# Nanobody mutations at the surface of a malyl-CoA lyase

The target is L-malyl-CoA/beta-methylmalyl-CoA lyase (citE1) from *Haloarcula marismortui*. The site spans loops, helices and an exposed strand edge, mixing hydrophobic and charged side chains.

Target sequence: MTRLCRTFQTAPAAIPNDNSAKFLVSGLTSKGFQAPDWLVPDIEDGTAPSMKDEAVDNIIEHIPDHADDFAGDILPRVEWAYDDANARERGIEQVTRLAEAVGEELDGFVFPKVGRLDDVRDAAGVIADAERDAGLPEGTLEMAIILETAPGRSDLREICQYATDSRLSGLVFGPVDYTAELGGRTLDGERPRWDGLLEALSNETSAADIVAIGGPFDQLFHERAGVTYYNAEGYADQVAYEATIGIDGSWSLHPKQTEQANRIHMPTVEEMERDLHKIESFNEAKREGTGAVVVDGQMVDEATYKNFANTVKTVRAIDETHPAQTEAYYDDDLLARARDVELIFG

Starting nanobody (VHH) sequence: QVQLVESGGGMVQPGGSLRLSCAASGFTFSSYEMSWVRRAPGKGPEWVSTISSSGGSTSYADSVKGRFTISRDNAKNTLYLQMNSLKPEDTALYYCARGFTVYYRGTYRYAMDVWGQGTQVTVSS

A model of the two together, with the target as the first chain:
């Protein structure tokens, strides 16, 4: 894993409130496990049509005040759609304005509703043009896209192959728009699960060494007898499933979801102790010249070693970005071992 | 540790008054909306009242409007419910709850995520 994104937290960049930047600033200032790996100031579906310009203004105003203290990455979601020239025009303007005003503080952009590979290339070109016009080095700003159209799904493999030598660093699933485009519907409480798509997404992004991010969980609340309360279990179940099939990160609509997803995507203490022990035992045997290595009844070779090394690499990536999280989650001795162990195969 | 601890419940005659308190700890109290919810014997929970983080905005269930007053002291991390003109149907276990809002696809949604253990209020002659 080369790009950390346990959490993709969208936050509306403007809302109809006296403090229209309320949720943007909340995302920029979240602490501990509520701090996302990727914060996505949302100009697109998270912001009302009449407030798009205010959303851009809020990002420009507030990012410089908070970026130095924000440990994760900041990637605004701009307007875009493969089949809507007006949405594309507004997206181009938004990228251009943001790159010029705060491009040094941003890490990239998220493009929704992309079409086939040519449309993805067009979106990447918008970022490249904006970098040049703003005087930023080529490749400063990354791109993530939301896979939520039939043409985008059709070109999934080609899009991921394009990412190998481009600014495209992640693909995000958008189930609501995808279902709508396919004409999907609910029949007596049955709705599409899209498990096959998520598995394909995990496979193709892994082949390209980029991140896969699951779709939002919008069943945020339970209501019982007129009382509304947070649906923690439902979100945890979706995040656990995504982690099980190799999805790298989860979409979050709120810092409470971010905290759950960040924790679920952490290697457990038990996993880290197990995998560190096998790495350390193999390294010691190699230094002593022992040929075959068996640890706890398991033969350790280069392939199985790499599985154990992935745990350490994941913890190191989190630790580099959010040392307060790893220091709170693991005891000092365990974390020191993860930081210090030599990864002979990787 | 996020904690909410209610107190001030008791037995009172119809027409009487009680003041409930809720001591909050383990979070920045002044950043959160707070609610009172009650559960009468044999019934599900019923929302009673909500107060904004600053205390400047309040709302009440129709069944208590005009009789109950929610308030907060952010310096003391305490939520209050002043209950006047109590009726037998106000008999319930009263809970303090921390709330939060989510804005998603053009809609504000308010929900409660932390609850106290409750304080019993009994109104009978």
């Amino acid at each position: 894993m080369t790009r950390l994104c346990r959490t993709f937290q969208t936050a509306p960049a403007a809302i109809p409130n006296d403090n229209s930047a309320k949720f943007l600033v909340s995302g920029l200032t979240s602490k501990g496990f509520q701090a996302p790996d990727w914060l996505v100031p949302d100009i697109e579906d998270g912001t009302a049509p009449s407030m798009k310009d205010e959303a851009v203004d809020n990002i420009i105003e507030h990012i410089p005040d908070h970026a130095d203290d924000f440990a994760g990455d900041i990637l605004p979601r701009v307007e875009w759609a493969y089949d809507d020239a007006n949405a594309r025009e507004r997206g181009i303007e938004q990228v251009t304005r943001l790159a010029e005003a705060v491009g040094e503080e941003l890490d990239g952009f998220v493009f929704p509703k992309v079409g086939r590979l040519d449309d993805v290339r067009d979106a990447a070109g918008v970022i490249a043009d904006a970098e040049r016009d703003a005087g930023l080095p080529e490749g400063t700003l990354e791109m993530a896209i939301i896979l939520e159209t039939a043409p985008g799904r059709s070109d999934l493999r080609e899009i991921c192959q394009y990412a190998t030598d481009s600014r495209l660093s992640g693909l995000v699933f958008g189930p609501v728009d995808y279902t709508a485009e396919l004409g999907g519907r609910t029949l007596d409480g049955e709705r599409p699960r899209w498990d096959g798509l998520l598995e394909a997404l995990s496979n193709e992004t892994s082949a390209a060494d980029i991140v896969a991010i699951g779709g939002p969980f919008d069943q945020l609340f339970h209501e019982r007898a007129g009382v509304t309360y947070y649906n923690a279990e439902g979100y945890a179940d979706q995040v656990a499933y995504e982690a099980t099939i190799g999805i790298d990160g989860s979409w979050s609509l709120h810092p409470k979801q971010t905290e759950q997803a960040n924790r679920i995507h952490m290697p457990t203490v038990e996993e880290m102790e197990r995998d560190l022990h096998k790495i350390e035992s193999f390294n010691e045997a190699k230094r002593e010249g022992t040929g075959a290595v068996v640890v706890d009844g398991q033969m350790v070779d280069e392939a199985t070693y790499k599985n154990f090394a992935n745990t350490v690499k994941t913890v190191r990536a989190i630790d580099e970005t959010h040392p307060a999280q790893t220091e709170a989650y693991y005891d000092d001795d365990l974390l020191a071992r993860a930081r210090d162990v030599e990864l002979i195969f990787g | 540790q996020v904690q909410l601890v209610e107190s001030g419940g008791g037995m009172v005659q119809p027409g009487g008054s009680l003041r409930l308190s809720c001591a909050a700890s383990g979070f920045t109290f002044s950043s959160y909306e707070m609610s009172w919810v009650r559960r009468a014997p044999g019934k599900g929970p019923e929302w009673v009242s909500t107060i904004s983080s600053s205390g400047g905005s309040t709302s009440y269930a129709d069944s208590v409007k005009g009789r109950f007053t929610i308030s907060r002291d952010n310096a003391k991390n305490t939520l209050y419910l002043q209950m006047n003109s109590l009726k037998p149907e106000d008999t319930a276990l009263y809970y303090c709850a921390r709330g939060f809002t989510v804005y998603y696809r053009g809609t504000y949604r308010y929900a409660m995520d932390v609850w106290g253990q409750g304080t019993q209020v009994t109104v009978s002659s």

Numbering is sequential along each chain and follows no antibody scheme. All structures are modeled, so every effect on binding is a prediction, not a measurement.

The starting binder, the initial running best, engages mainly through CDR3. Its Phe100 lies against target Phe221, Tyr230, His254 and Lys256, and its Tyr103 against target Pro12, Ile15, Pro16 and Phe23. All mutations are in the binder.

## Mutant 1: Phe100Tyr, Val102Tyr, Tyr104Val, Met112Leu

Together, these CDR3 mutations leave predicted affinity about the same. The pose shifts, and Tyr100 hydrogen-bonds to the backbone of target Leu253. The smaller Val104, however, gives up packing against target Asp218 and Leu253, and Leu112 keeps a backbone hydrogen bond to target Thr228 but not Tyr230. Gains and losses may cancel, and the starting design stays.

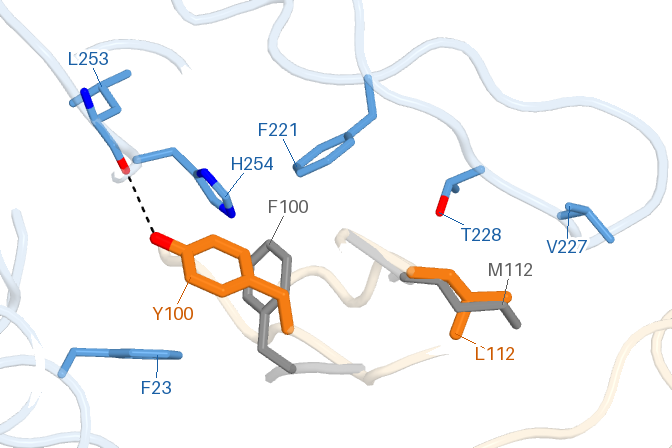
Phe100Tyr and Met112Leu near target Phe221, Thr228 and Leu253, with the old binder laid onto the new pose (old side chains gray, new orange, target blue). Here and below, any dashes link polar atoms that lie close in one sampled model; the text counts only contacts that most of the models share.

## Mutant 2: Arg105Lys, Met112Tyr

This pair is computed to be neutral and is not kept. Arg105 forms a salt bridge with target Asp45, whereas Lys105 pairs with target Asp218. Tyr112 preserves the backbone hydrogen bonds to target Thr228 and Tyr230, suggesting that this pairing can accommodate a different side chain.

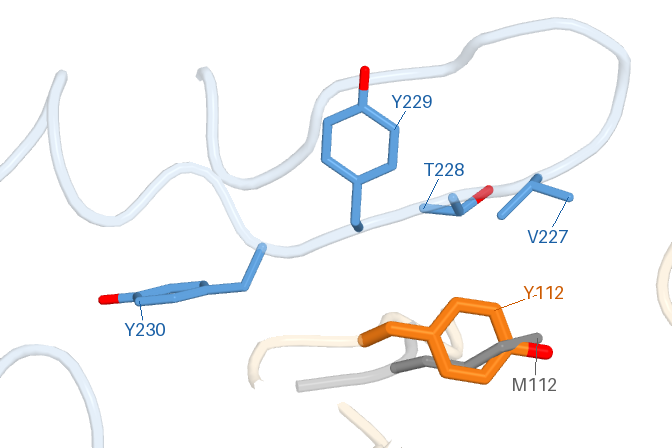
Met112Tyr beside target Val227, Thr228, Tyr229 and Tyr230.

## Mutant 3: Thr50Tyr, Ser53Glu, Thr101Tyr, Ala111Gly

Predicted affinity is far higher with these mutations, and the mutant becomes the running best. In CDR2, Glu53 forms a salt bridge with target Lys22, where serine had no stable partner. Tyr101 hydrogen-bonds to the same lysine and rests against target Phe23, which threonine only grazed. Gly111 loses most of alanine's contact with target Phe221 and Thr228, while neighboring binder Tyr110 gains a backbone hydrogen bond to that threonine. Position 50 remains off the interface. The new charge pair plausibly contributes, but no mutation is isolated.

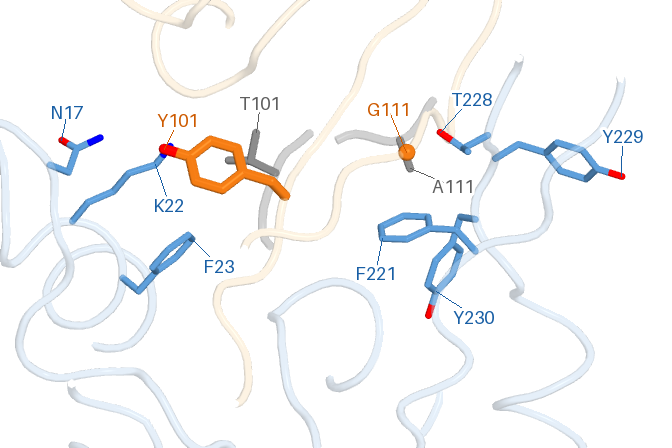
Ala111Gly and Thr101Tyr with target Lys22, Phe23, Phe221 and Thr228.

## Mutant 4: Tyr32Trp, Lys43Glu

The calculation neither favors nor disfavors this pair, so the running best stands. In CDR1, Trp32 trades tyrosine's marginal contact with target Gln34 for packing against target His254. Binder Pro45 and Trp115 lose contact with target Val227, perhaps offsetting that gain. Framework position 43 has no lasting contact before or after.

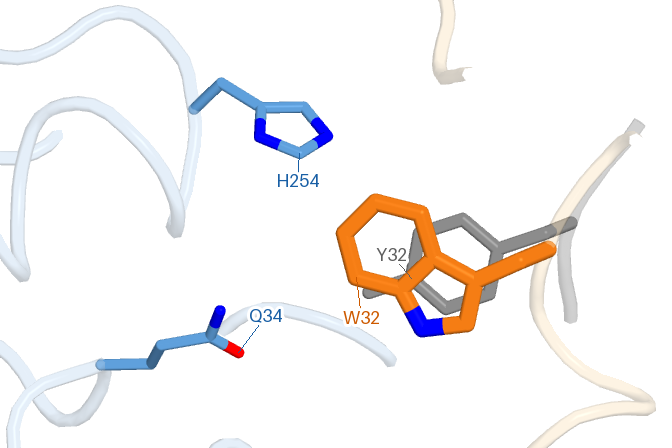
Tyr32Trp near target Gln34 and His254.

## Mutant 5: Met112Tyr, Asp113Trp

These mutations are expected to reduce affinity greatly and are discarded. Tyr112 retains the backbone pairing. Trp113 lies against target Tyr230, Ala232 and Lys256 but cannot replace aspartate's salt bridge to that lysine. Binder Tyr108 and Tyr110 also lose hydrogen bonds. Because Met112Tyr is tolerated in mutant 2, albeit in another background, Asp113Trp is the likelier cause, through lost charge or added bulk.

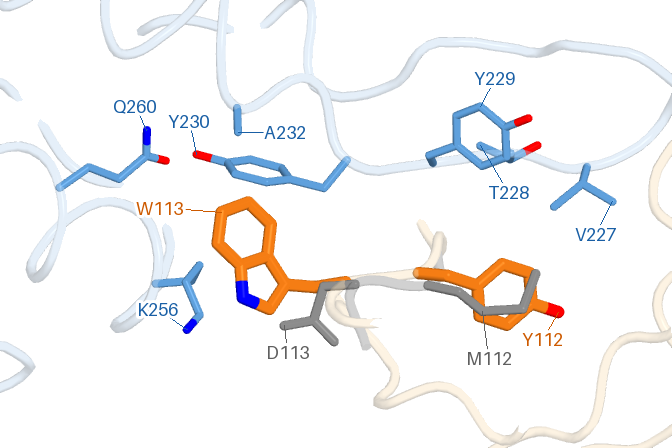
Met112Tyr and Asp113Trp with target Val227, Tyr230, Ala232 and Lys256.

## Mutant 6: Ala75Val, Asn84Asp, Tyr101Thr

This combination is computed to be favorable and becomes the running best. Restoring Thr101 removes the hydrogen bond to target Lys22 and most of the packing against target Phe23, while framework positions 75 and 84 stay off the interface. The contacts do not explain the gain, but it suggests that Tyr101 is not essential to the advantage of mutant 3.

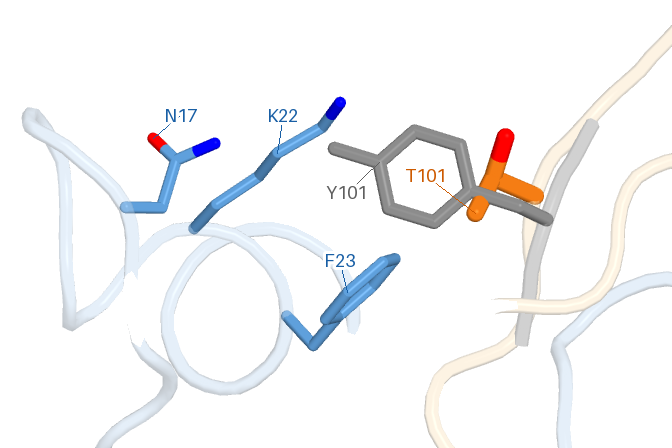
Tyr101Thr near target Asn17, Lys22 and Phe23.

## Mutant 7: Ser31Arg

Ser31Arg has little effect on predicted affinity and is not retained. Serine has no stable contact, whereas arginine reaches target Ser26 and Thr29 with hydrogen bonds. Binder Arg105 meanwhile loses its salt bridge to target Asp45. Surface hydrogen bonds compete with water, which may limit their value here.

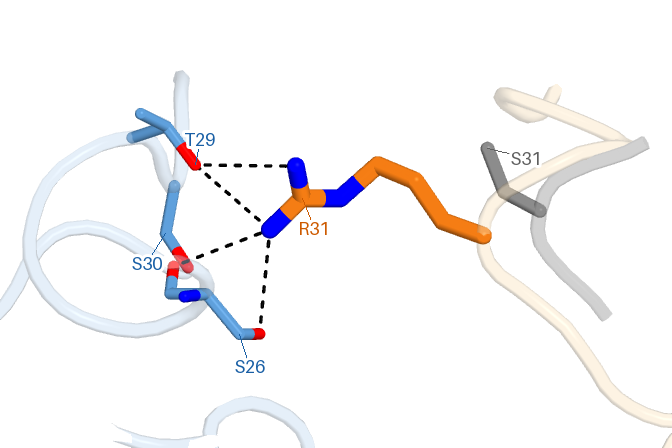
Ser31Arg beside target Ser26, Thr29 and Ser30.

## Mutant 8: Leu93Val

Leu93Val is predicted to be harmless but no improvement, leaving the running best unchanged. Neither side chain engages the target from this framework position. A salt bridge appears between binder Arg105 and target Asp177, without evident benefit.

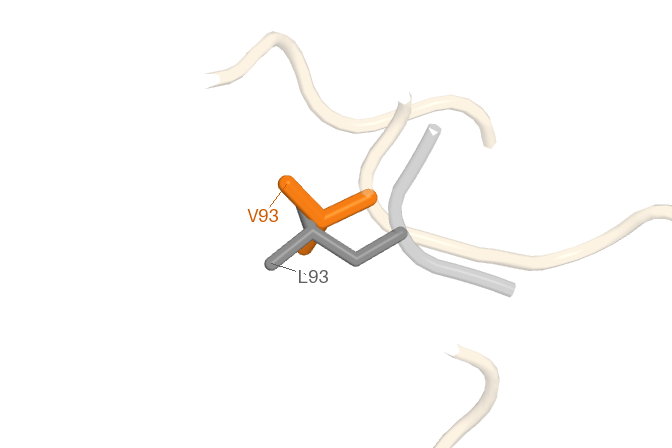
Leu93Val, with no target residue near enough to draw.

## Mutant 9: Val102Asn, Arg109Tyr

The calculation strongly disfavors this pair, and it is dropped. Asn102 still touches target Leu220 but exchanges valine's packing against target His254 for a hydrogen bond to the backbone of target Leu253. Tyr109 stays against target Phe221 but lacks arginine's hydrogen bond to the backbone of target Asp218. Binder Tyr108 also loses interactions with target Ile15 and Pro16. Partly burying a polar amide, or removing a cation near acidic residues, could each be costly.

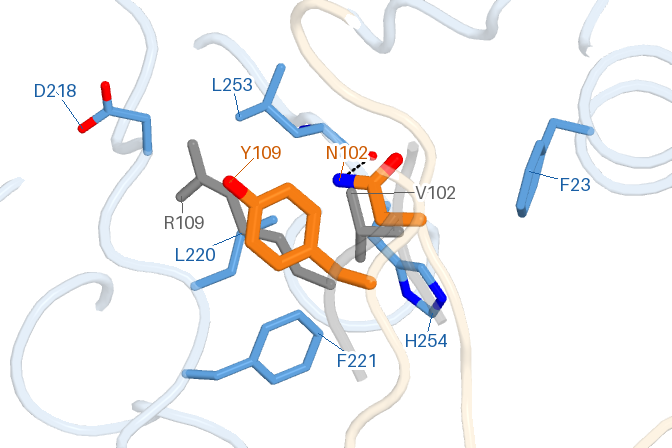
Val102Asn and Arg109Tyr with target Asp218, Leu220, Phe221, Leu253 and His254.

## Mutant 10: Pro45Arg

With Pro45Arg, predicted affinity is essentially unchanged, and the running best stays. The framework proline sits against target Ala225 and Val227, while arginine only brushes these and target Tyr229. The proline's packing therefore seems dispensable.

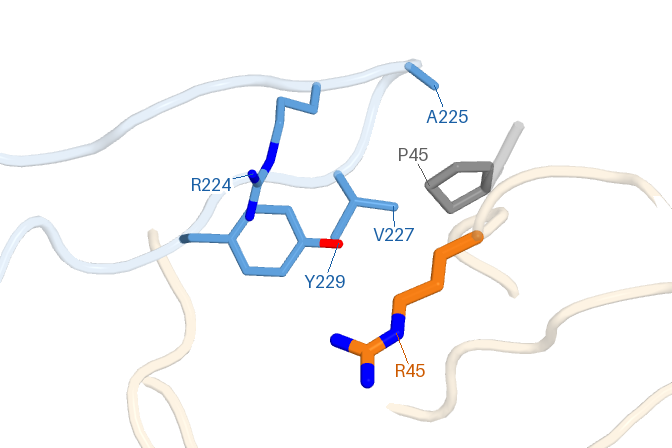
Pro45Arg near target Arg224, Ala225, Val227 and Tyr229.

## Mutant 11: Met11Leu, Pro45Arg

Together these mutations are predicted to be slightly helpful, and both enter the running best. Arg45 again replaces proline's packing with glancing contacts, and framework position 11 has no stable target contact in either form. Comparison with mutant 10 points to Met11Leu, alone or in concert with Arg45, but the contacts offer no explanation for this small difference.

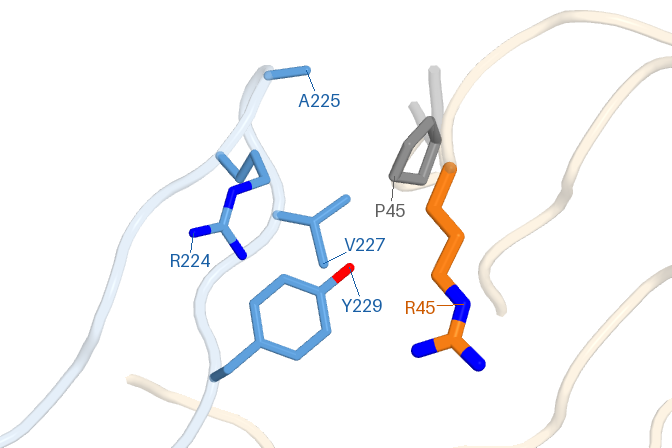
Pro45Arg alongside target Arg224, Ala225, Val227 and Tyr229.

## Mutant 12: Ser31Arg

In this background, Ser31Arg is again computed to be neutral and is left out. Arginine adds a hydrogen bond to target Thr29 that serine lacks. As in mutant 7, a polar contact here appears to add little.

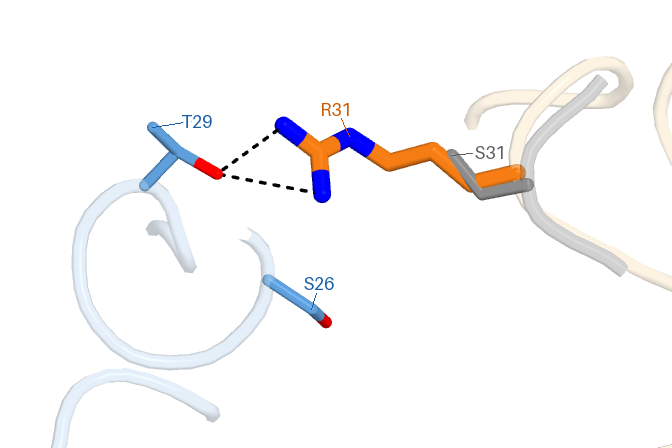
Ser31Arg near target Ser26 and Thr29.

## Mutant 13: Tyr32Leu, Phe100Tyr, Arg105Met

Predicted affinity is far lower for this set, which is not carried forward. Leu32 loses tyrosine's hydrogen bond to target Gln34, and Tyr100 lacks phenylalanine's contact with target Tyr230. Uncharged Met105 forfeits salt bridges to target Asp45 and Asp177 and most of the packing against target Val176. Since Tyr100 and Lys105 each occur in neutral mutants, losing the charge at 105 is a plausible cause, although the other mutations may contribute.

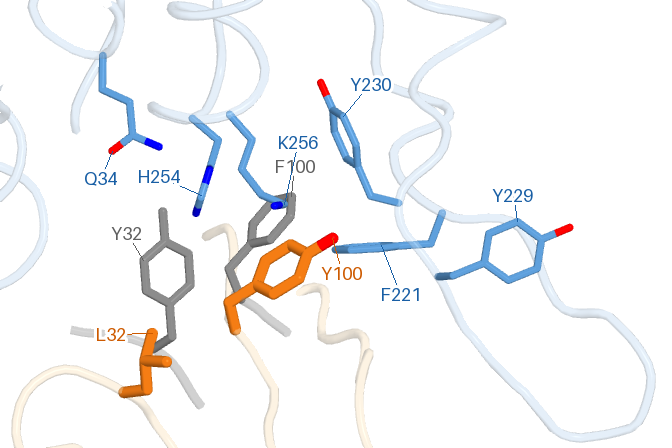
Phe100Tyr and Tyr32Leu with target Gln34, Phe221, Tyr230, His254 and Lys256.

## Mutant 14: Gln82Leu, Glu89Asp

These framework mutations are expected to leave affinity much as it is, and neither is kept. Both positions lack stable target contacts before and after. Elsewhere, binder Glu33 gains a salt bridge to target Lys22, with no apparent advantage.

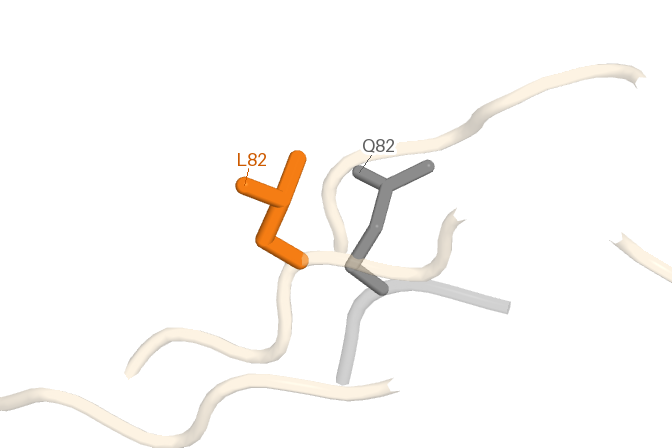
Gln82Leu, with no target residue close enough to show.

## The overall best design

Mutant 11 is the overall best, with a confidently modeled interface and far higher predicted affinity than the start. It carries Met11Leu, Pro45Arg, Thr50Tyr, Ser53Glu, Ala75Val, Asn84Asp and Ala111Gly, with position 101 back to threonine.

Final sequence: QVQLVESGGGLVQPGGSLRLSCAASGFTFSSYEMSWVRRAPGKGREWVSYISESGGSTSYADSVKGRFTISRDNVKNTLYLQMDSLKPEDTALYYCARGFTVYYRGTYRYGMDVWGQGTQVTVSS

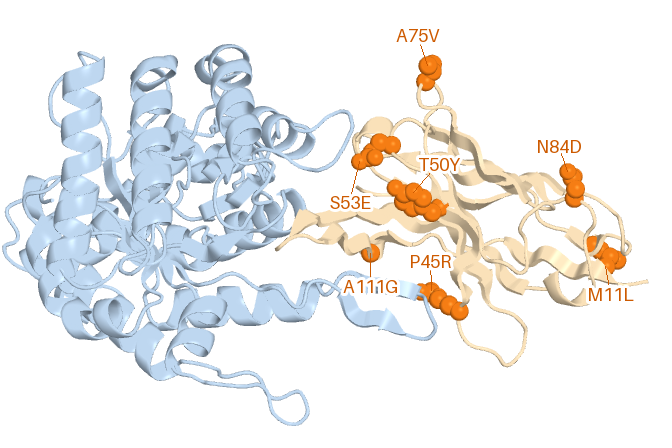
The final complex, with the target pale blue, the binder pale orange and side chains that differ from the start as orange spheres.

## What the predictions favor against this target

The predictions favor an interface carried by CDR3. Aromatic binder residues Phe100, Tyr103, Tyr104 and Tyr108, with nonpolar Val102, cover the target surfaces around Ile15, Phe221 and His254. Binder position 112 pairs with the target strand through its backbone and accepts methionine or tyrosine.

Around this core, the favored designs match charges: binder Glu53 with target Lys22, binder Asp113 with target Lys256, and a cation at binder position 105 with the target's aspartates. Glu53 arrives with Tyr50 and Gly111 in the largest predicted gain, so their individual shares are unknown.

The calculations argue against combinations that remove the charge at binder position 105, 109 or 113. Each is strongly disfavored, though accompanying mutations such as Val102Asn or Tyr32Leu may share the blame. Extra hydrogen bonds from position 31 bring no predicted benefit, so the models favor preserving the aromatic core and its charge pairs over simply adding contacts.